Recognition of a bacterial ACT domain-containing protein by a minibinder

The target, a bacterial ACT domain-containing protein: MAKAKKAKQLFFMIPDKAGLLDTVTAALAAAKVNISAICAYGMNRQATFMMTTSSNAKAKKALAKDKIRAKEYDVIVVEMSNKPGALQKVARRIGEAKINIKYMYGTPGAGKSATCVFSTSNDAKAIRLINK

The starting minibinder, 79 residues long: SIEEVFKILDEALEEFKKEREKSGKPWFISFLLAKLSPDDYLMVLIRDPKEGYLIFIKEVDGKLKIRVQKQTSLFRLKS

Structure prediction before any mutation:
């Protein structure tokens, strides 16, 4: 029983350094901004961050204090059960409709549900298929 | 195939969730799957206790070739 909606993802790349995940999440917490989904990794000496938040405007202001300029991109946020196979089921419905998944990420919660973010070739159609 | 890549992701996430349950600690778990090209994928798996993994997946002749690189820079704290 997955539920999908449109959202704006924050994205930024900064030079990779030890402790960046802690630095970024602490800055958002200090601004009272919740992170609903996040993925961060270091590659080619750059740290890439992708996240959805409770308020992108507040998040961007908080990050600017650390000289981080975040951009926004259109994505789909999908809430689903935290059970095995739930993610694969959503991805299969998207793939069967011949919609390309460019990337996806998520943070499995400790409870019964997980939040996943998708970037696709046709977000509007993907939302309708997931919510059907 | 992308279906095989999703299966690998699902199995890895289940293993991390089981480890979190056994430890009794609220571990942070995060993942990414990105399609870099028709035959190339990047998978990122993050376990909050100071470890993350970059997993490069390439499909060659119908088989998946997998290379794993441990990621430590984002999670290292000053000691």

The site centred on the target strand from Lys102 to Gly106, which paired with the binder's first strand through backbone hydrogen bonds. The binder's helix lay against target Pro84, Leu87 and Ala91, its sheet covered target Cys39, Tyr41 and Met43, and a loop near its C-terminus reached target Asp16 to Leu21. All structures and effects on binding described here were computed, not measured. Each trial mutated the best design so far, called the parent.

Trial 1. Ala34Pro changed a first-strand residue touching target Tyr103, and Gln71Asn shortened a fourth-strand residue that lay against target Tyr41 and hydrogen-bonded to the Gly42 backbone. The pair amounted to a large downgrade in predicted binding and was discarded. The variant could not be placed reliably on the target. Proline, lacking an amide hydrogen, may have disturbed the strand, although the shorter asparagine could also have contributed.

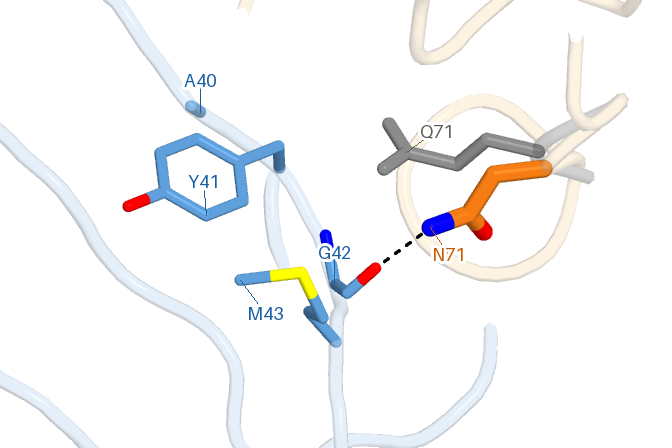
Gln71Asn, with the old side chain in gray, the new one in orange, and target Ala40, Tyr41, Gly42 and Met43 in blue. Dashes in these pictures mark polar contacts in a single prediction; a bond that most other predictions lack is treated as absent in the text.

Trial 2. Leu9Ile altered a helix residue that rested on target Leu87. Predicted binding strength was far lower than for the parent. No dependable model of the complex emerged, so contacts could not explain the loss. Branching at the beta carbon may have fitted poorly in this helix.

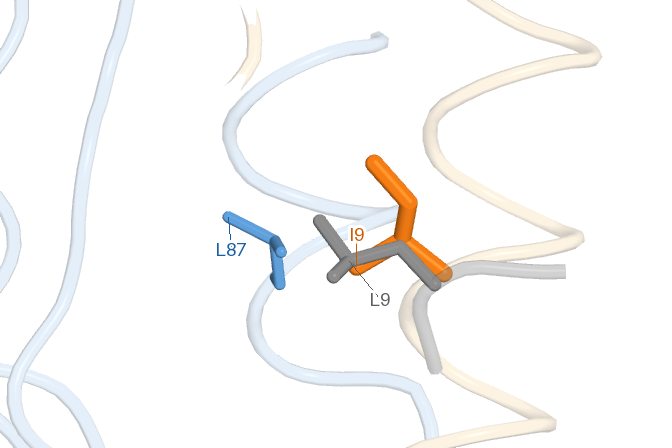
Leu9Ile beside target Leu87.

Trial 3. Phe31Gln was combined with Arg76Lys. The first-strand phenylalanine sat among target Leu87, Met104, Tyr105, Gly106, Pro108 and Cys116, while the loop arginine shared a backbone hydrogen bond with target Gly19. The variant was predicted to bind less avidly than the parent. Its position on the target was uncertain. Replacing a ring with a polar amide in largely nonpolar surroundings was a plausible cause, though neither mutation was tested alone.

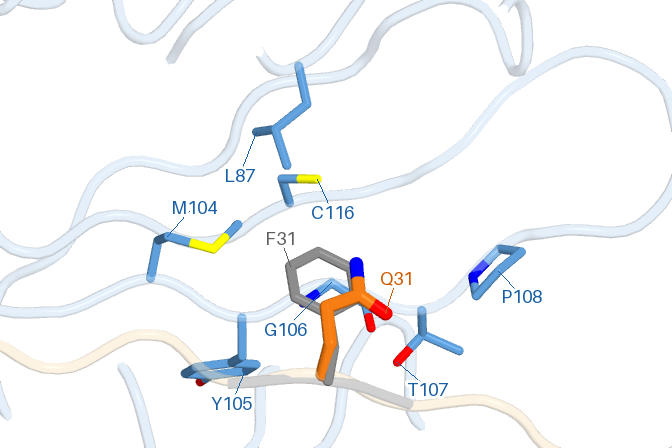
Phe31Gln among target Leu87, Met104, Tyr105, Pro108 and Cys116.

Trial 4. Ser73Leu replaced a loop serine that hydrogen-bonded to target Asp16 and, backbone to backbone, to Gly19. The resulting binder was expected to bind more avidly, and it became the parent. The leucine gave up both bonds and leaned on target Asp16 and Lys17. Elsewhere, binder Leu54 reached target Met43, while binder Leu32 left target Tyr41 and Tyr103. Added surface burial may have outweighed hydrogen bonds for which water could compete.

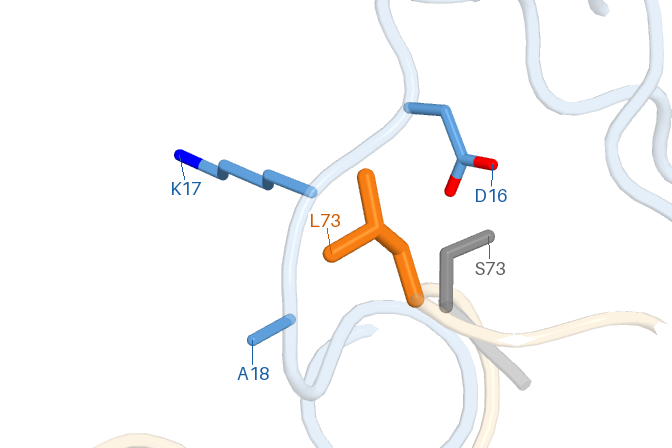
Ser73Leu beside target Asp16, Lys17 and Ala18.

Trial 5. Phe28Val and Leu74Met changed two loops. The phenylalanine covered target Ile38 and Thr107, and the leucine nestled among target Leu20, Leu21, Ala40, Tyr41 and Phe49. What the pair did was reduce predicted binding sharply. The methionine kept a similar set of neighbours, but the valine only grazed target Pro108, and the binder's helix lost hydrogen bonds to target Asn82 and Gly109. This pointed to the missing ring, without clearing the methionine.

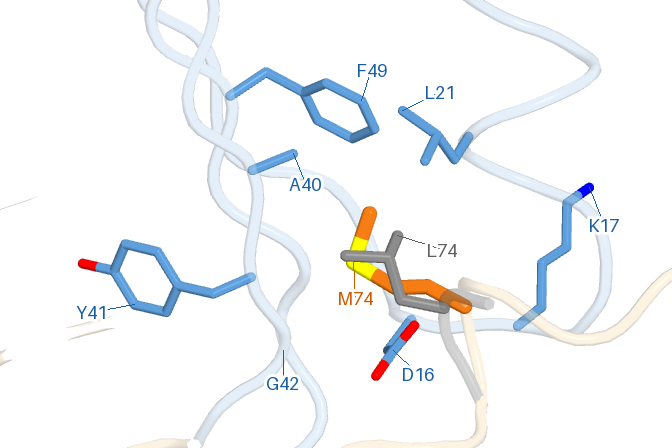
Leu74Met near target Leu21, Ala40, Tyr41 and Phe49.

Trial 6. Leu32Gly removed a first-strand side chain that met target Cys39, Met50 and Tyr105. In this mutant, computed binding was diminished. Glycine made only glancing contacts, and the helix again lost bonds to target Asn82 and Gly109. Lost nonpolar packing and a more flexible strand were the likely costs.

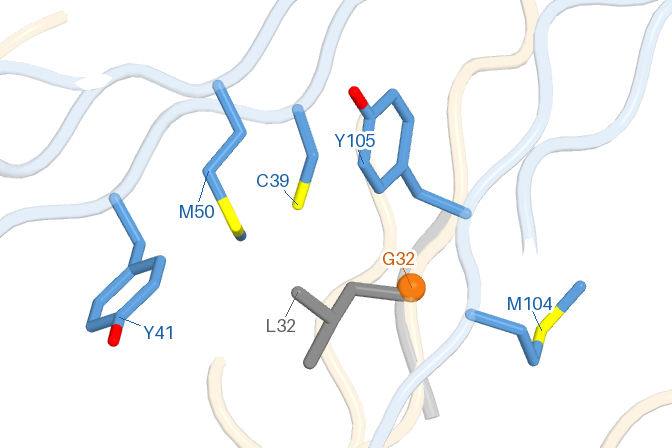
Leu32Gly facing target Cys39, Tyr41, Met50 and Tyr105.

Trial 7. Asp10Glu lengthened a helix residue that only brushed target Gly85, Leu87 and Gln88, and Phe31Tyr added a hydroxyl to the ring lying by target Leu87, Met104 and Pro108. Together they were an upgrade to predicted binding and were carried forward. The glutamate settled against all three of the aspartate's neighbours and hydrogen-bonded to the backbone of target Gly85 and Leu87, while the tyrosine kept the old ring's contacts. Backbone amides at the start of a helix, as in this part of the target, suit a carboxylate. Longer reach was thus a plausible explanation, though the credit could not be divided.

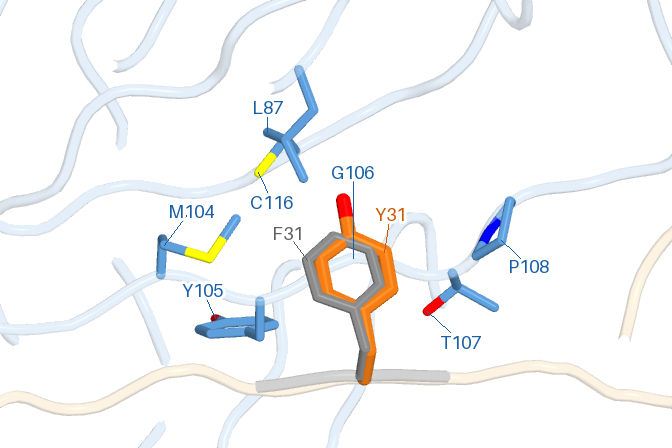
Phe31Tyr among target Leu87, Met104, Tyr105, Pro108 and Cys116.

Trial 8. Arg76Gln changed a loop residue that touched target Ala18 and bonded to the Gly19 backbone. Modelled binding strength was about level with the parent, which was retained. The glutamine lost the first contact but kept the bond, suggesting that this position worked mainly through its backbone.

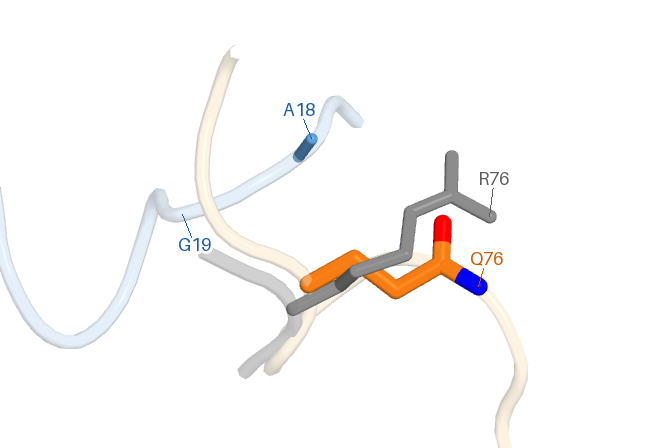
Arg76Gln beside target Ala18 and Gly19.

Trial 9. Ala34Lys was paired with Asp48Ser. The alanine by then only skimmed target Lys102 and Tyr103, and the second-strand aspartate had no lasting contact with the target. The variant was predicted to bind more avidly and became the parent. The lysine lay against target Tyr103, the serine stayed off the interface, and binder Arg20 and Phe28 gained contacts with target Gly109 and Leu21, respectively. Lysine's methylene groups may have suited the aromatic ring, but an indirect effect of the serine remained possible.

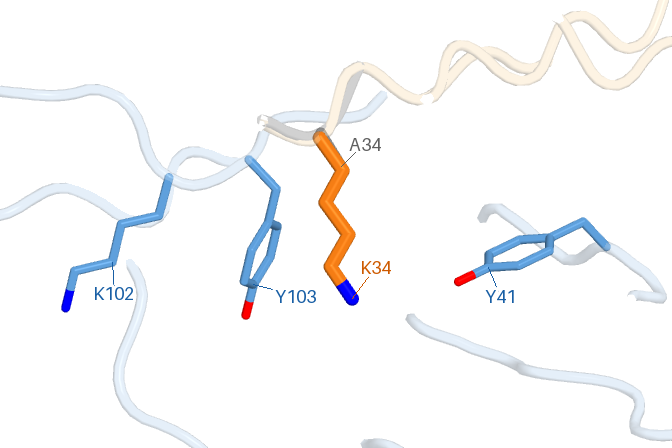
Ala34Lys near target Tyr41, Lys102 and Tyr103.

Trial 10. Lys17Arg changed a helix residue that hydrogen-bonded to target Asn82 and touched Pro108, while Tyr31Phe restored the original ring beside target Met104. This binder was expected to bind less avidly than the parent. The phenylalanine kept the tyrosine's contacts, but the arginine formed neither of the lysine's bonds, and binder Glu14 parted from target Pro84. The bulkier guanidinium may have fitted poorly despite its equal charge, though the lost hydroxyl could also have mattered.

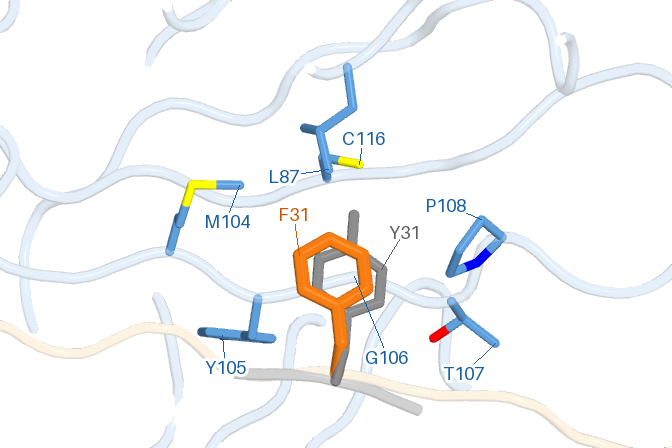
Tyr31Phe among target Leu87, Met104, Tyr105, Pro108 and Cys116.

Trial 11. Leu32Phe and Val44His put rings on the binder's sheet. The leucine touched target Cys39, Tyr41, Met50, Tyr103 and Tyr105, and the second-strand valine shared the first two. Their net effect was to reduce computed binding. The phenylalanine kept the same partners, whereas the histidine lost target Cys39. Crowding, or histidine's polarity, may have spoiled a patch suited to aliphatic side chains.

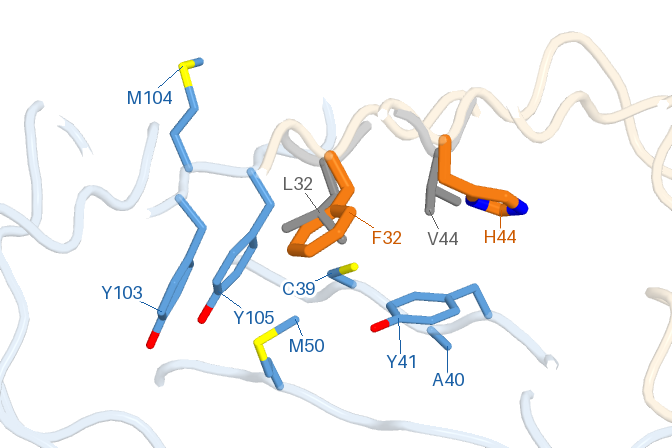
Leu32Phe and Val44His facing target Cys39, Tyr41, Met50, Tyr103 and Tyr105.

Trial 12. Phe6Asn replaced a helix residue resting on target Ala91, Ile101 and Met104, and Leu33Pro changed a first-strand residue that touched target Met104 and paired with its backbone. Predicted binding of the mutant was greatly diminished. No trustworthy bound arrangement was found. Either mutation could have been responsible, since proline cannot donate a backbone hydrogen bond and asparagine offers little nonpolar surface.

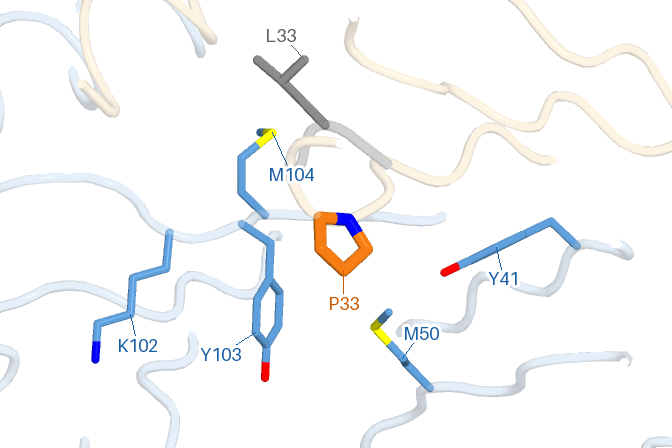
Leu33Pro, laid onto the parent's pose, near target Lys102, Tyr103 and Met104.

Trial 13. Glu10Lys reversed the charge beside target Gly85, Leu87 and Gln88, and Phe28Ile replaced the ring touching target Leu21, Ile38 and Thr107. The combination was a severe downgrade to modelled binding. The lysine bonded to target Gln88 instead of the Gly85 backbone, the isoleucine shifted to target Pro108, and binder Lys17 lost its bonds to target Asn82. A cation probably suited the start of the target helix poorly, and the isoleucine's shift echoed that of valine in trial 5.

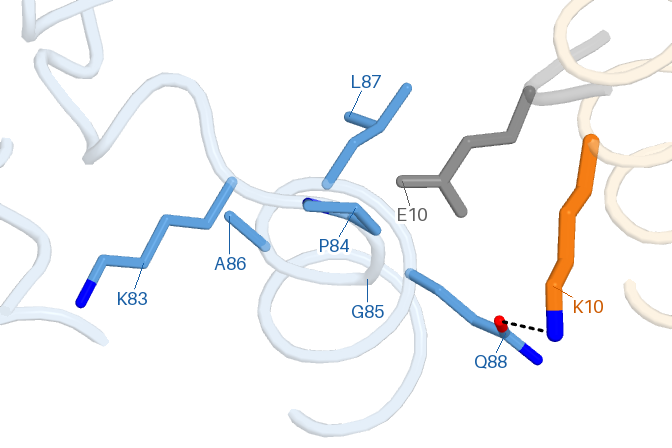
Glu10Lys beside target Pro84, Gly85, Leu87 and Gln88.

Trial 14. Arg20Thr shortened a helix residue that hydrogen-bonded to the backbone of target Pro108 and Gly109, and Leu33Tyr enlarged the side chain on target Met104. Computed binding strength fell far below the parent's. The threonine no longer engaged the target. The tyrosine kept its backbone pairing and added target Ile101, but binder Ser30 lost its bond to target Gly106. Loss of the arginine's reach, strain in the strand, or both may have been to blame.

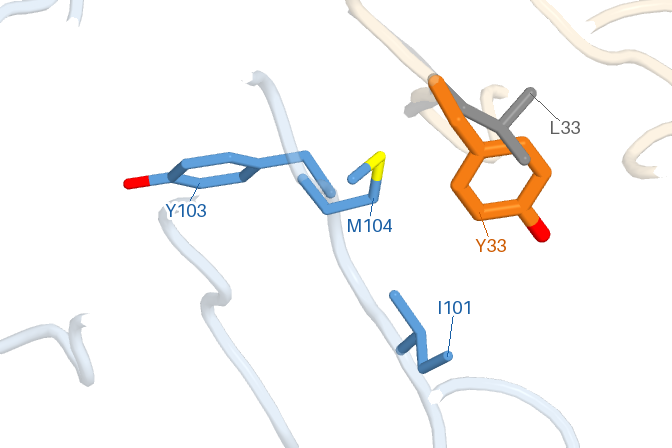
Leu33Tyr beside target Ile101, Tyr103 and Met104.

Trial 15. Leu32Glu changed the residue spanning target Cys39, Tyr41, Met50, Tyr103 and Tyr105, and Leu77Ser changed a loop residue in faint contact with target Gly19. The variant was predicted to bind far less avidly than the parent. The glutamate hydrogen-bonded to target Tyr41 but lost Cys39 and Tyr103, while the serine remained peripheral. The new bond probably could not repay the cost of placing a charge on this nonpolar patch, although the mutations were not separated.

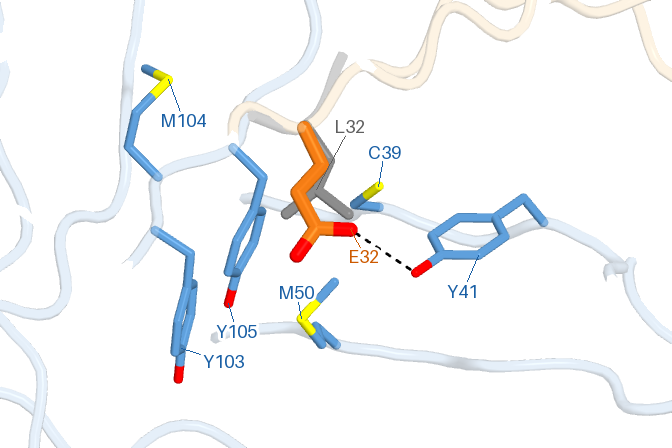
Leu32Glu facing target Cys39, Tyr41, Met50, Tyr103 and Tyr105.

Trial 16. Leu9Val shortened a helix residue then touching target Met104, and Ile29Tyr changed a loop residue on target Pro108. This binder was expected to bind much less avidly than the parent. The tyrosine stayed on that proline, but the valine scarcely reached target Leu87, and binder Arg20 lost its hold on target Pro108 and Gly109. As in trial 2, beta branching may have unsettled the helix, though the tyrosine could have shared the blame.

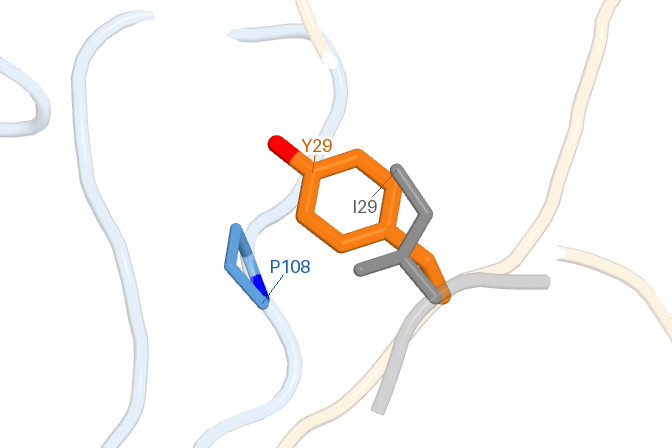
Ile29Tyr beside target Pro108.

The best design came from trial 9. It carried Asp10Glu, Phe31Tyr, Ala34Lys, Asp48Ser and Ser73Leu, had a confidently modelled interface, and was predicted to bind far better than the starting design.

Its sequence: SIEEVFKILEEALEEFKKEREKSGKPWFISYLLKKLSPDDYLMVLIRSPKEGYLIFIKEVDGKLKIRVQKQTLLFRLKS

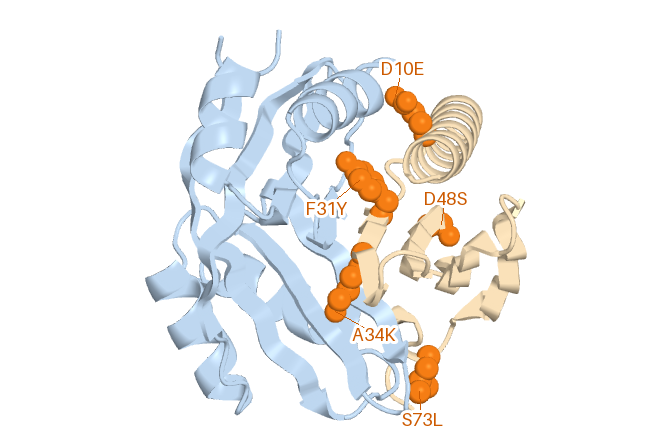
The final complex, with the target in pale blue, the binder in pale orange, and side chains that differ from the start as orange spheres.

The predictions favored a binder that paired a strand with target Lys102 to Gly106 and covered the nonpolar surface on either side. On the binder, that meant an aromatic ring at position 31 and leucines at 32 and 33, supported by Phe6, Leu9, Phe28, Val44 and Leu74. Leucine was preferred to serine at binder position 73, and the best design placed Lys34 along target Tyr103. On the binder's helix, the favored polar residues were long ones able to reach the target backbone: Glu10, Lys17 and Arg20. Binder position 76 tolerated glutamine.

Single mutations argued against isoleucine at binder position 9 and glycine at 32. Paired mutations argued, less directly, against proline in the pairing strand, smaller or polar replacements for the rings at 6, 28 and 31, charge or extra bulk at 32, a cation at 10, and a short side chain at 20.